# Nanobody replacements against glucose-1-phosphate adenylyltransferase

Our target was a bacterial glucose-1-phosphate adenylyltransferase.

Target sequence: MHETLTVILAGGMGSRLAPLTQDRAKPAVPFGGKYRIIDFTLSNCLHSGLRRILVLTQYKSHSLQKHLRDGWSIFNPELGEYITAVPPQMRKGETWYEGTADAIYQNLWLLTRSEAKYVVVLSGDHIYRMDYKPMLQQHKKTGADLTIACMKVLVEEASSFGVMDTDESRKIVSFQEKPTEPPTLADDPDKSLASMGIYIFSMDALTKALEDDALNERSSHDFGHDIILALSTVRKCMPISWF

Starting nanobody, numbered sequentially along its chain: DVQLVESGGGLVQAGGSLRVSCAASGRTFSIVAMGWFRQAPGKEREFVAAIIWEIGDTYYADSVKGRFTISRDSAKNTVYLQMNSLKPEDTAVYYCAAARFARSSQIGRASSYHYWGQGTQVTVSS

The predicted pose of the binder on its target:
């Protein structure tokens, strides 16, 4: 089914993938090659049946492009499957990307050309195992404009995440990026509902939000701070628990 | 639902070597990273080393880089810390930790880890 396009934000620098001292040992890989942290996300995509993947980067990275070509060649172009590294483009004149939302906005023409109904937005520096199919099924069934994978975290740890509140119908009614005073769950005052940075959008909702954000001179063009917050006030946004 | 058991601690002379182990049991299929922290008396727990399970990437605190090596045995669900050129300041209780979700930029933070072992004492005498 070609209704879904996946966008992986790999905009972190190589140095952001080595926060202390890093010694990259040869990993065990599904397809017999070496790979990077992004391979966790790519493996989740493969196992979830997501076969159209754009990897957006903030900088040109020849080693990443080579890794994707050499290590992930299993995709069948005759079925419209692909994985493509997309370097920055200067669609707003001569400036580089201004934030994570701007990275997707500058490539919006690729999204609309795909004719996908749904856009899965993932991060390339998160390390976890997940099947995205149940999340996509909930997004379709609920008719949501945005579905956010979430987990419960201790309130004292919640300031490093996007944190959300829901109403009685489980609709997201507020979202705060990295709040200093995180809201807590009504039934568990020690916990907050944290975003994992895993999103499914309806294409029309994402496109409109990005276009509006691009015209907003006061926006930092951050996906969590600006896009997700804006959508949570005017659109149907639903959580799905990751356990 | 995940239990971590450390072993291999003990007394060793300065300049010597020691290997500690941590075996994971229970719902281990969800573990994506394992690491070592240590706590000396009167000090805060500090990061030592971590390994990303499936890909083998390793991370080290500056104080142990070049002397300590973290490794894993996937068949045994066990992580090892080989400690060479030991110094008296390496004396501490060494704790094993495991994570189900991590951001690579925060792998050295204790709050990234969801499961902890009981600790094993390493004492380095002069």
């Amino acid at each position: 089914m070609h209704e879904t396009l996946t966008v992986i934000l790999a905009g972190g620098m190589g140095s952001r993938l080595a926060p202390l001292t890093q010694d990259r040992a040869k990993p065990a890989v599904p397809f017999g090659g070496k790979y990077r942290i992004i391979d966790f996300t790519l493996s989740n995509c493969l196992h979830s049946g997501l076969r159209r993947i754009l990897v957006l980067t903030q900088y040109k990275s020849h080693s990443l492009q080579k890794h994707l070509r050499d290590g992930w060649s299993i995709f069948n172009p005759e079925l419209g499957e692909y994985i493509t590294a997309v370097p920055p483009q200067m669609r707003k004149g001569e400036t580089w990307y201004e934030g994570t939302a701007d990275a997707i906005y500058q490539n919006l023409w690729l999204l609309t050309r795909s004719e996908a109904k749904y856009v899965v937005v993932l991060s390339g520096d998160h390390i976890y195992r997940m099947d995205y199919k149940p999340m996509l099924q909930q997004h379709k069934k609920t008719g949501a404009d945005l579905t956010i994978a979430c987990m419960k975290v201790l309130v004292e740890e919640a300031s490093s995440f996007g944190v959300m509140d829901t109403d009685e119908s489980r609709k997201i009614v507020s979202f705060q990026e990295k709040p200093t005073e995180p809201p807590t769950l009504a039934d568990d005052p020690d916990k907050s509902l944290a975003s994992m940075g895993i999103y499914i959008f309806s294409m029309d909702a994402l496109t409109k939000a990005l276009e509006d954000d691009a015209l907003n001179e006061r926006s930092s063009h951050d996906f969590g701070h600006d896009i997700i917050l804006a959508l949570s006030t005017v659109r149907k946004c639903m959580p799905i628990s990751w356990f | 639902d995940v239990q971590l058991v450390e072993s291999g601690g003990g007394l060793v002379q300065a300049g010597g070597s020691l290997r500690v182990s941590c075996a994971a049991s229970g719902r281990t299929f969800s573990i994506v990273a394992m690491g070592w922290f240590r706590q000396a008396p009167g000090k805060e727990r500090e990061f030592v080393a971590a390994i990303i399970w499936e890909i083998g990437d390793t991370y080290y605190a500056d104080s142990v880089k070049g002397r300590f090596t973290i490794s894993r045995d996937s068949a045994k669900n066990t992580v090892y810390l080989q400690m060479n050129s030991l110094k008296p300041e390496d004396t501490a209780v060494y704790y094993c930790a495991a994570a189900r979700f991590a951001r690579s930029s925060q792998i050295g933070r204790a709050s990234s880890y969801h499961y902890w072992g009981q600790g094993t004492q390493v004492t380095v005498s002069s």

The structures and binding effects that follow may be plausible, but all were computed rather than measured.

## Trial 1: I55V, A102V and R109S

Against the starting design, I55V, A102V and R109S were predicted to bind more strongly. In CDR2, the smaller Val55 kept the target's Phe40 and traded Tyr35 and Ile37 for Arg36. In CDR3, Val102 kept a backbone hydrogen bond to target Ile127 and added packing against it, as suits a greasier side chain. Position 109 had no lasting contact either way. The pose moved, so credit was hard to assign. All three were carried into our template, the best design so far.

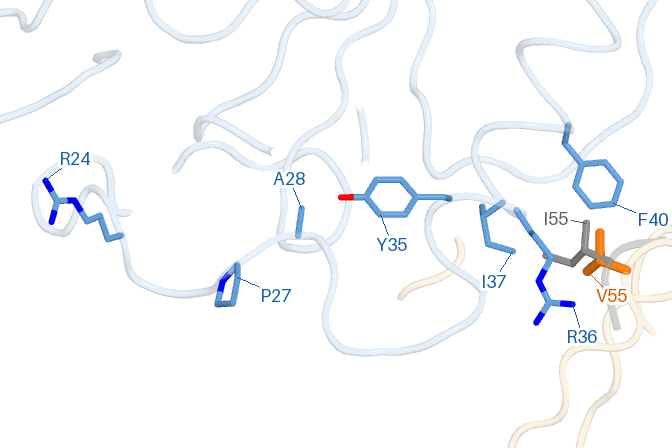
I55V near target Tyr35, Arg36, Ile37 and Phe40, with the old side chain gray, the new one orange and target residues blue. Each close-up shows one of several predicted models, with close polar atoms joined by dashes; some don't hold up in repeat predictions, and the text doesn't count them.

## Trial 2: V32I and R103K

Applied to the template, V32I and R103K were binding-neutral in the prediction. The binder shifted, and CDR1's Ile32 held target Ile127 and Tyr128 but left Phe40 and Arg129. In CDR3, Lys103 kept target His126 while losing arginine's packing on Phe161 and hydrogen bonds to Ser160. Apparently those contacts could be spared. The template stayed.

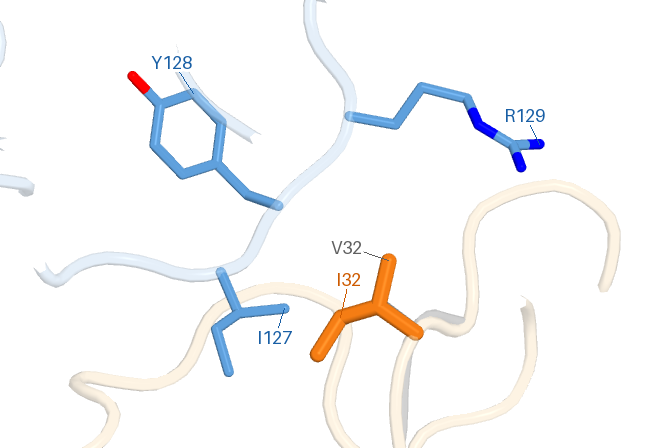
V32I near target Ile127, Tyr128 and Arg129, with the old binder laid onto the new pose.

## Trial 3: R100Y

The R100Y form was predicted to grip the target more tightly. Arg100, in CDR3, had rested against target Phe243, whereas tyrosine only grazed Ile127, Tyr128 and Arg129. Such light contact hardly explained the gain, although removing a positive charge near the target's Arg129 may have helped. Tyr100 joined the template.

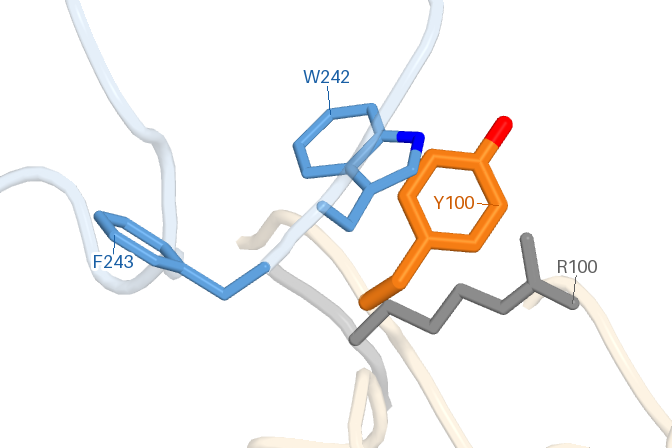
R100Y with target Trp242 and Phe243.

## Trial 4: E54G and F101P

E54G with F101P gave far weaker predicted binding than the template, and the model could not place the binder reliably. CDR2's Glu54 had formed a salt bridge with target Arg129, and CDR3's Phe101 had nestled among target His126, Tyr128, Met151 and Met196. Glycine removed the charge, while proline removed the aromatic ring and constrained the backbone. Either could have mattered, and neither was kept.

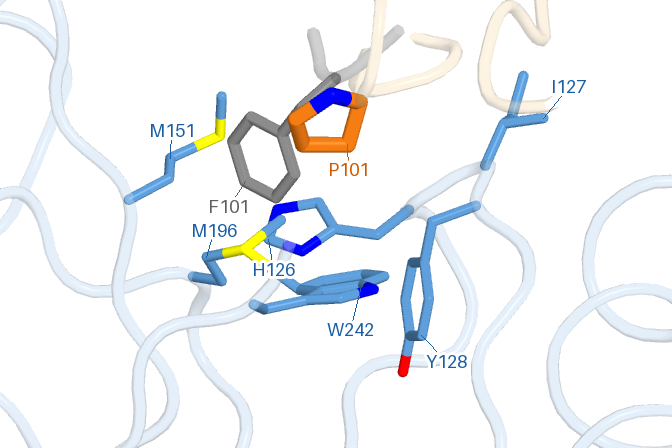
F101P among target His126, Tyr128, Met151 and Met196.

## Trial 5: Y100L, F101I and V102Q

Together, Y100L, F101I and V102Q strongly disfavored binding in the model. Leu100, like tyrosine, only brushed the target. Ile101 lost target Met151, and polar Gln102 kept the backbone bond to Ile127 without the packing. The pose changed, drawing binder Arg103 off target Ser160 and Phe161. I suspect poorer hydrophobic filling along CDR3. The template stood.

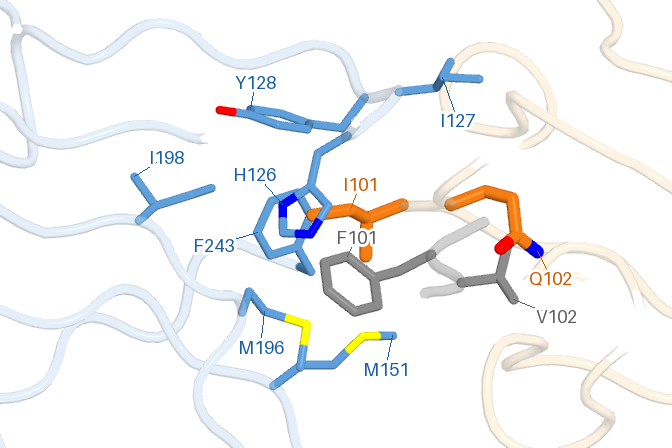
F101I and V102Q near target His126, Ile127, Tyr128 and Met151.

## Trial 6: I52Y, D57Y and R103M

The form carrying I52Y, D57Y and R103M was expected to hold on far less tightly, and no dependable pose emerged. In CDR2, Ile52 had packed against target Phe40 and Ile127, while Asp57 had skimmed Arg36 and Ile37. Two tyrosines may have crowded this face, but Met103 also gave up arginine's charge and hydrogen bonding. All three were dropped.

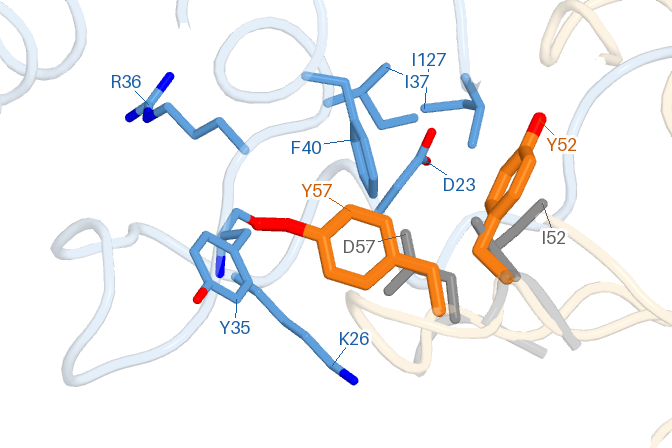
D57Y and I52Y near target Arg36, Ile37, Phe40 and Ile127.

## Trial 7: F29E, F101R and V102F

Compared with the template, F29E, F101R and V102F were computed to bind far more weakly. In a shifted pose, CDR1's Glu29 kept a backbone bond to target Arg129 but lost Phe243, and Phe102 still engaged Ile127. Arg101 gained a salt bridge to target Glu157 but retained only Met151 of phenylalanine's partners. The new charge pair was probably poor payment for that packing. We kept the template.

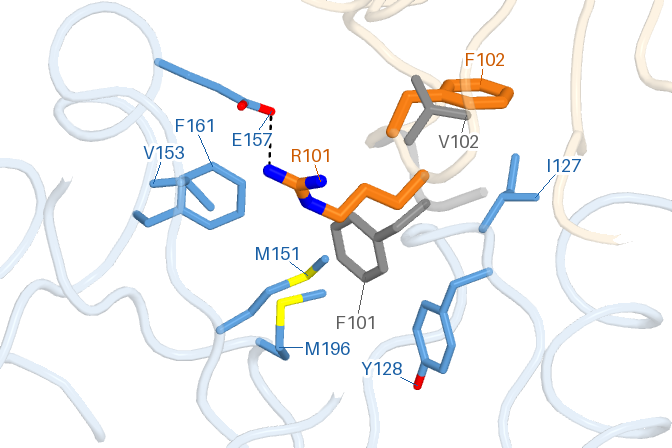
F101R and V102F near target Ile127, Tyr128, Met151 and Glu157.

## Trial 8: V32M, Y59S and V102P

On the template, V32M, Y59S and V102P were predicted to disfavor binding heavily. The binder settled differently, and Met32 kept target Tyr128 but lost Phe40 and Ile127. CDR2's Ser59 reached target Pro30 and Phe31, where tyrosine had merely grazed Ile37. Pro102 preserved valine's contacts with target Ile127. Long, flexible methionine may have fitted poorly, though it was not tested alone. Nothing was carried forward.

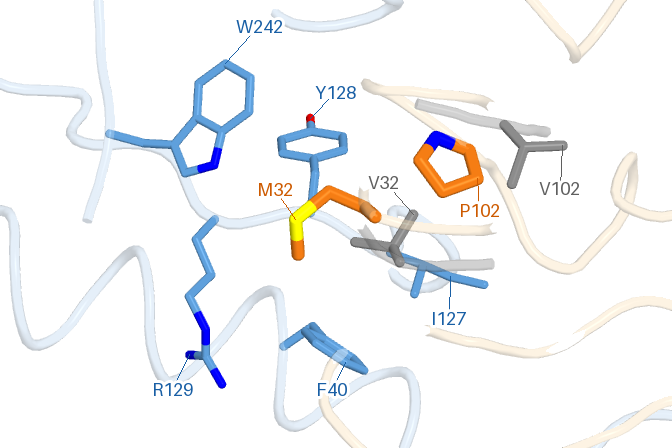
V32M and V102P near target Phe40, Ile127 and Tyr128.

## Trial 9: V102A

The V102A form gripped less tightly in the prediction. The pose moved, yet alanine still hydrogen-bonded to target Ile127 through its backbone and packed against it. Valine's extra methyl groups presumably made that packing fuller, which suggests that A102V contributed to the first trial's gain. Val102 stayed.

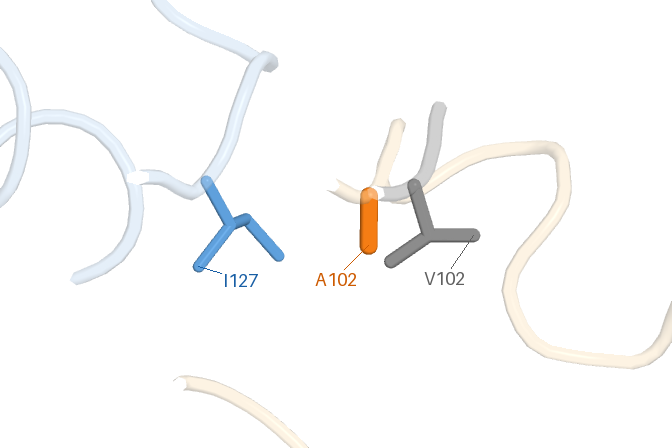
V102A beside target Ile127.

## Trial 10: E54V and V55Y

E54V with V55Y was about equivalent to the template in predicted binding. Val54 exchanged the salt bridge to target Arg129 for packing on Phe40. Tyr55 kept target Arg36 and Phe40 and added a backbone hydrogen bond to Arg36. The new contacts may have offset the loss, or the bridge may have been worth little. The template was unchanged.

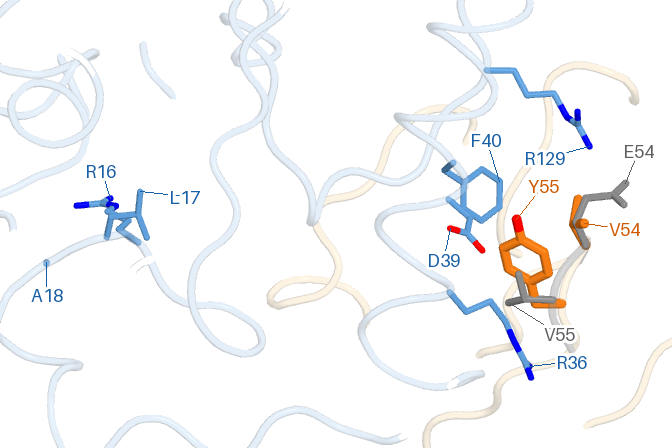
V55Y and E54V near target Arg36, Phe40 and Arg129.

## Trial 11: F29S

Applied alone, F29S was computed to be binding-neutral. Phe29 had packed on target Phe243 and bonded to Arg129 through its backbone, whereas serine made no persistent contact in the altered pose. Those CDR1 contacts therefore seemed dispensable. With no gain, the template stayed.

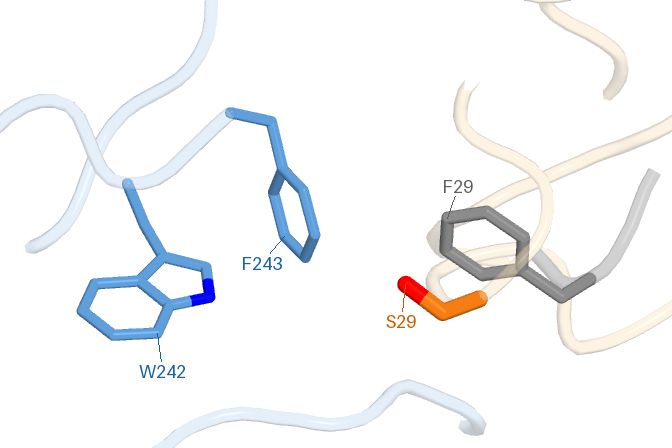
F29S with target Trp242 and Phe243.

## Trial 12: V32T, F101M and R103I

With V32T, F101M and R103I, the modelled grip was far looser. As the binder moved, Thr32 lost target Phe40, Met101 lost Met151, and Ile103 kept only His126. Binder Ser104 also lost a hydrogen bond to the backbone of target Asp125. A hydroxyl at 32 and a missing ring at 101 were both plausible costs. None was kept.

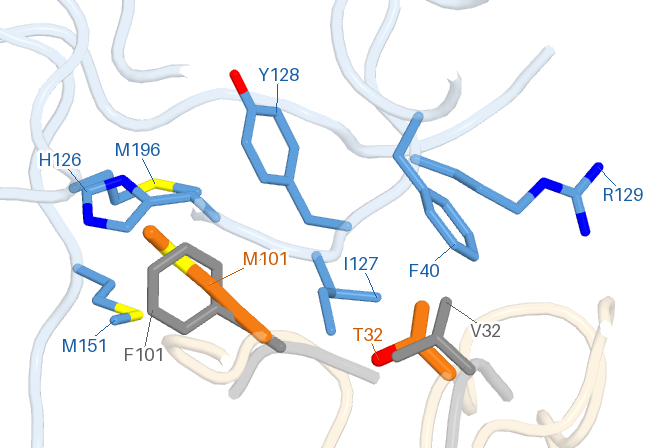
F101M and V32T near target Phe40, Ile127, Tyr128 and Met151.

## Trial 13: V32E

Against the template, V32E was predicted to be far weaker, with no credible bound position. Valine had sat against target Phe40, Ile127 and Tyr128. A carboxylate there would have to shed water among largely nonpolar groups, the likely source of the penalty. Val32 remained.

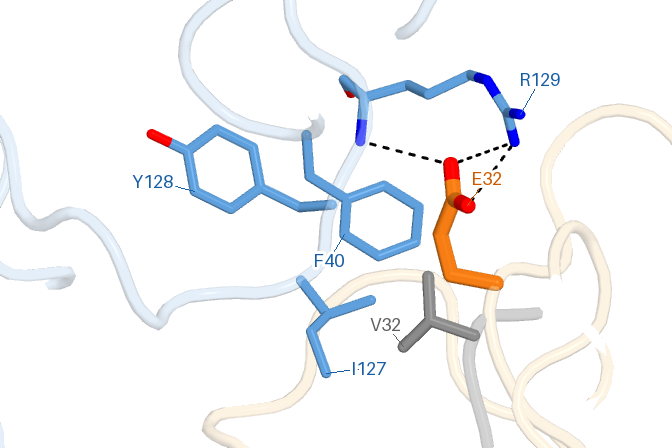
V32E near target Phe40, Ile127, Tyr128 and Arg129.

## Trial 14: V32T and F101N

Introducing V32T and F101N sharply disfavored predicted binding. In the new pose, Thr32 left target Phe40 and Ile127, touching Tyr128 and Arg129. Asn101 hydrogen-bonded to target His126 and met Tyr128 and Trp242, but lost both methionines. Polar groups seemed poor substitutes on this greasy surface, and the template stood.

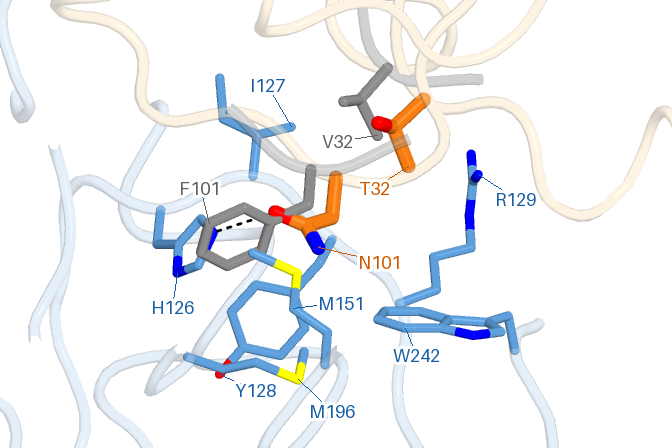
F101N and V32T near target His126, Tyr128, Met151 and Met196.

## Trial 15: V32L

The V32L form was expected to grip far less tightly. Yet leucine kept target Phe40, Ile127 and Tyr128, and even added Arg129 as the pose shifted, so the contacts did not explain the loss. Perhaps shape did: valine and the tolerated isoleucine branch next to the backbone, while leucine branches farther out. We kept valine.

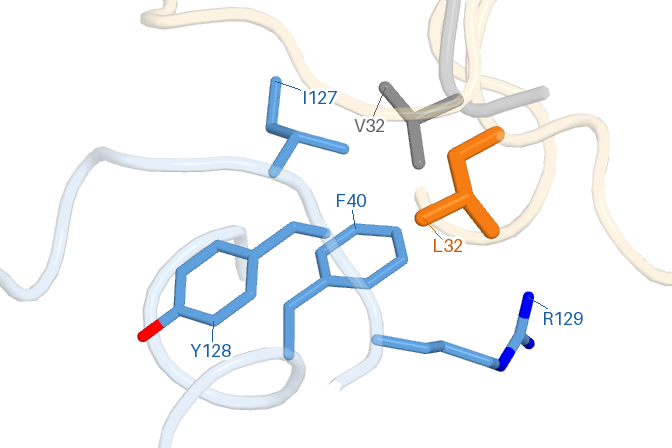
V32L near target Phe40, Ile127, Tyr128 and Arg129.

## Trial 16: F29S and A33I

F29S with A33I was predicted to bind more strongly than the template. Ser29 again gave up target Arg129 and Phe243, and CDR1 position 33 had no lasting contact before or after. The pose shifted, bringing binder Val55 onto target Tyr35, while binder Arg103 lost a hydrogen bond to Ser160. Since F29S alone had been neutral, the gain pointed to Ile33, alone or with Ser29, perhaps through packing within the nanobody. Both were kept.

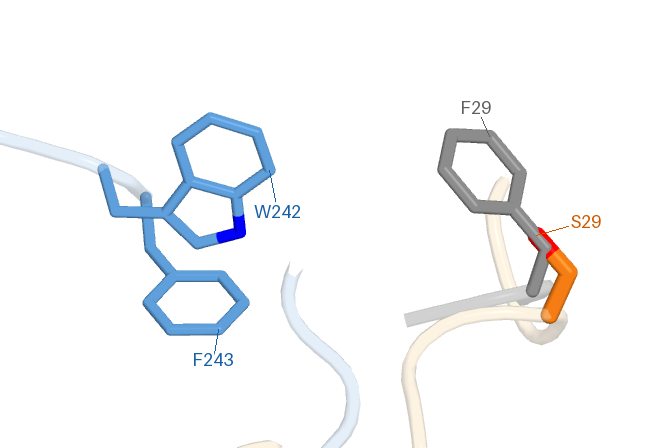
F29S with target Trp242 and Phe243.

## The final design

That last template was the best overall, carrying F29S, A33I, I55V, R100Y, A102V and R109S. It had a confidently modelled interface and far stronger predicted binding than the start.

Final sequence: DVQLVESGGGLVQAGGSLRVSCAASGRTSSIVIMGWFRQAPGKEREFVAAIIWEVGDTYYADSVKGRFTISRDSAKNTVYLQMNSLKPEDTAVYYCAAAYFVRSSQIGSASSYHYWGQGTQVTVSS

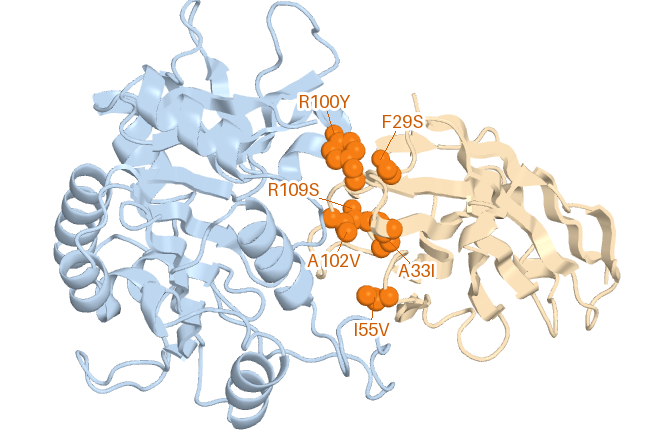
The whole final complex, with the target pale blue, the binder pale orange and side chains that differ from the start as orange spheres.

## What this target wants

The predictions favored a closely fitted hydrophobic surface around the target's His126, Ile127 and Tyr128. On the binder, that meant a small, branched, nonpolar residue at 32, with valine retained and isoleucine tolerated. It meant valine at 102 against target Ile127, and phenylalanine at 101 reaching target Met151 and Met196, although 101 was never changed alone. Binder Ile52 and Val55 covered target Phe40, while backbone hydrogen bonds joined binder 102 and 104 to target Ile127 and Asp125.

The predictions also favored tyrosine over arginine at binder position 100, and isoleucine at 33 alongside Ser29. They left latitude at 29, 54 and 55, and accepted lysine at 103. They argued against glutamate or leucine at 32, alanine at 102 and, less certainly, polar residues at 32, losing the ring at 101 or adding bulk at 52 and 57.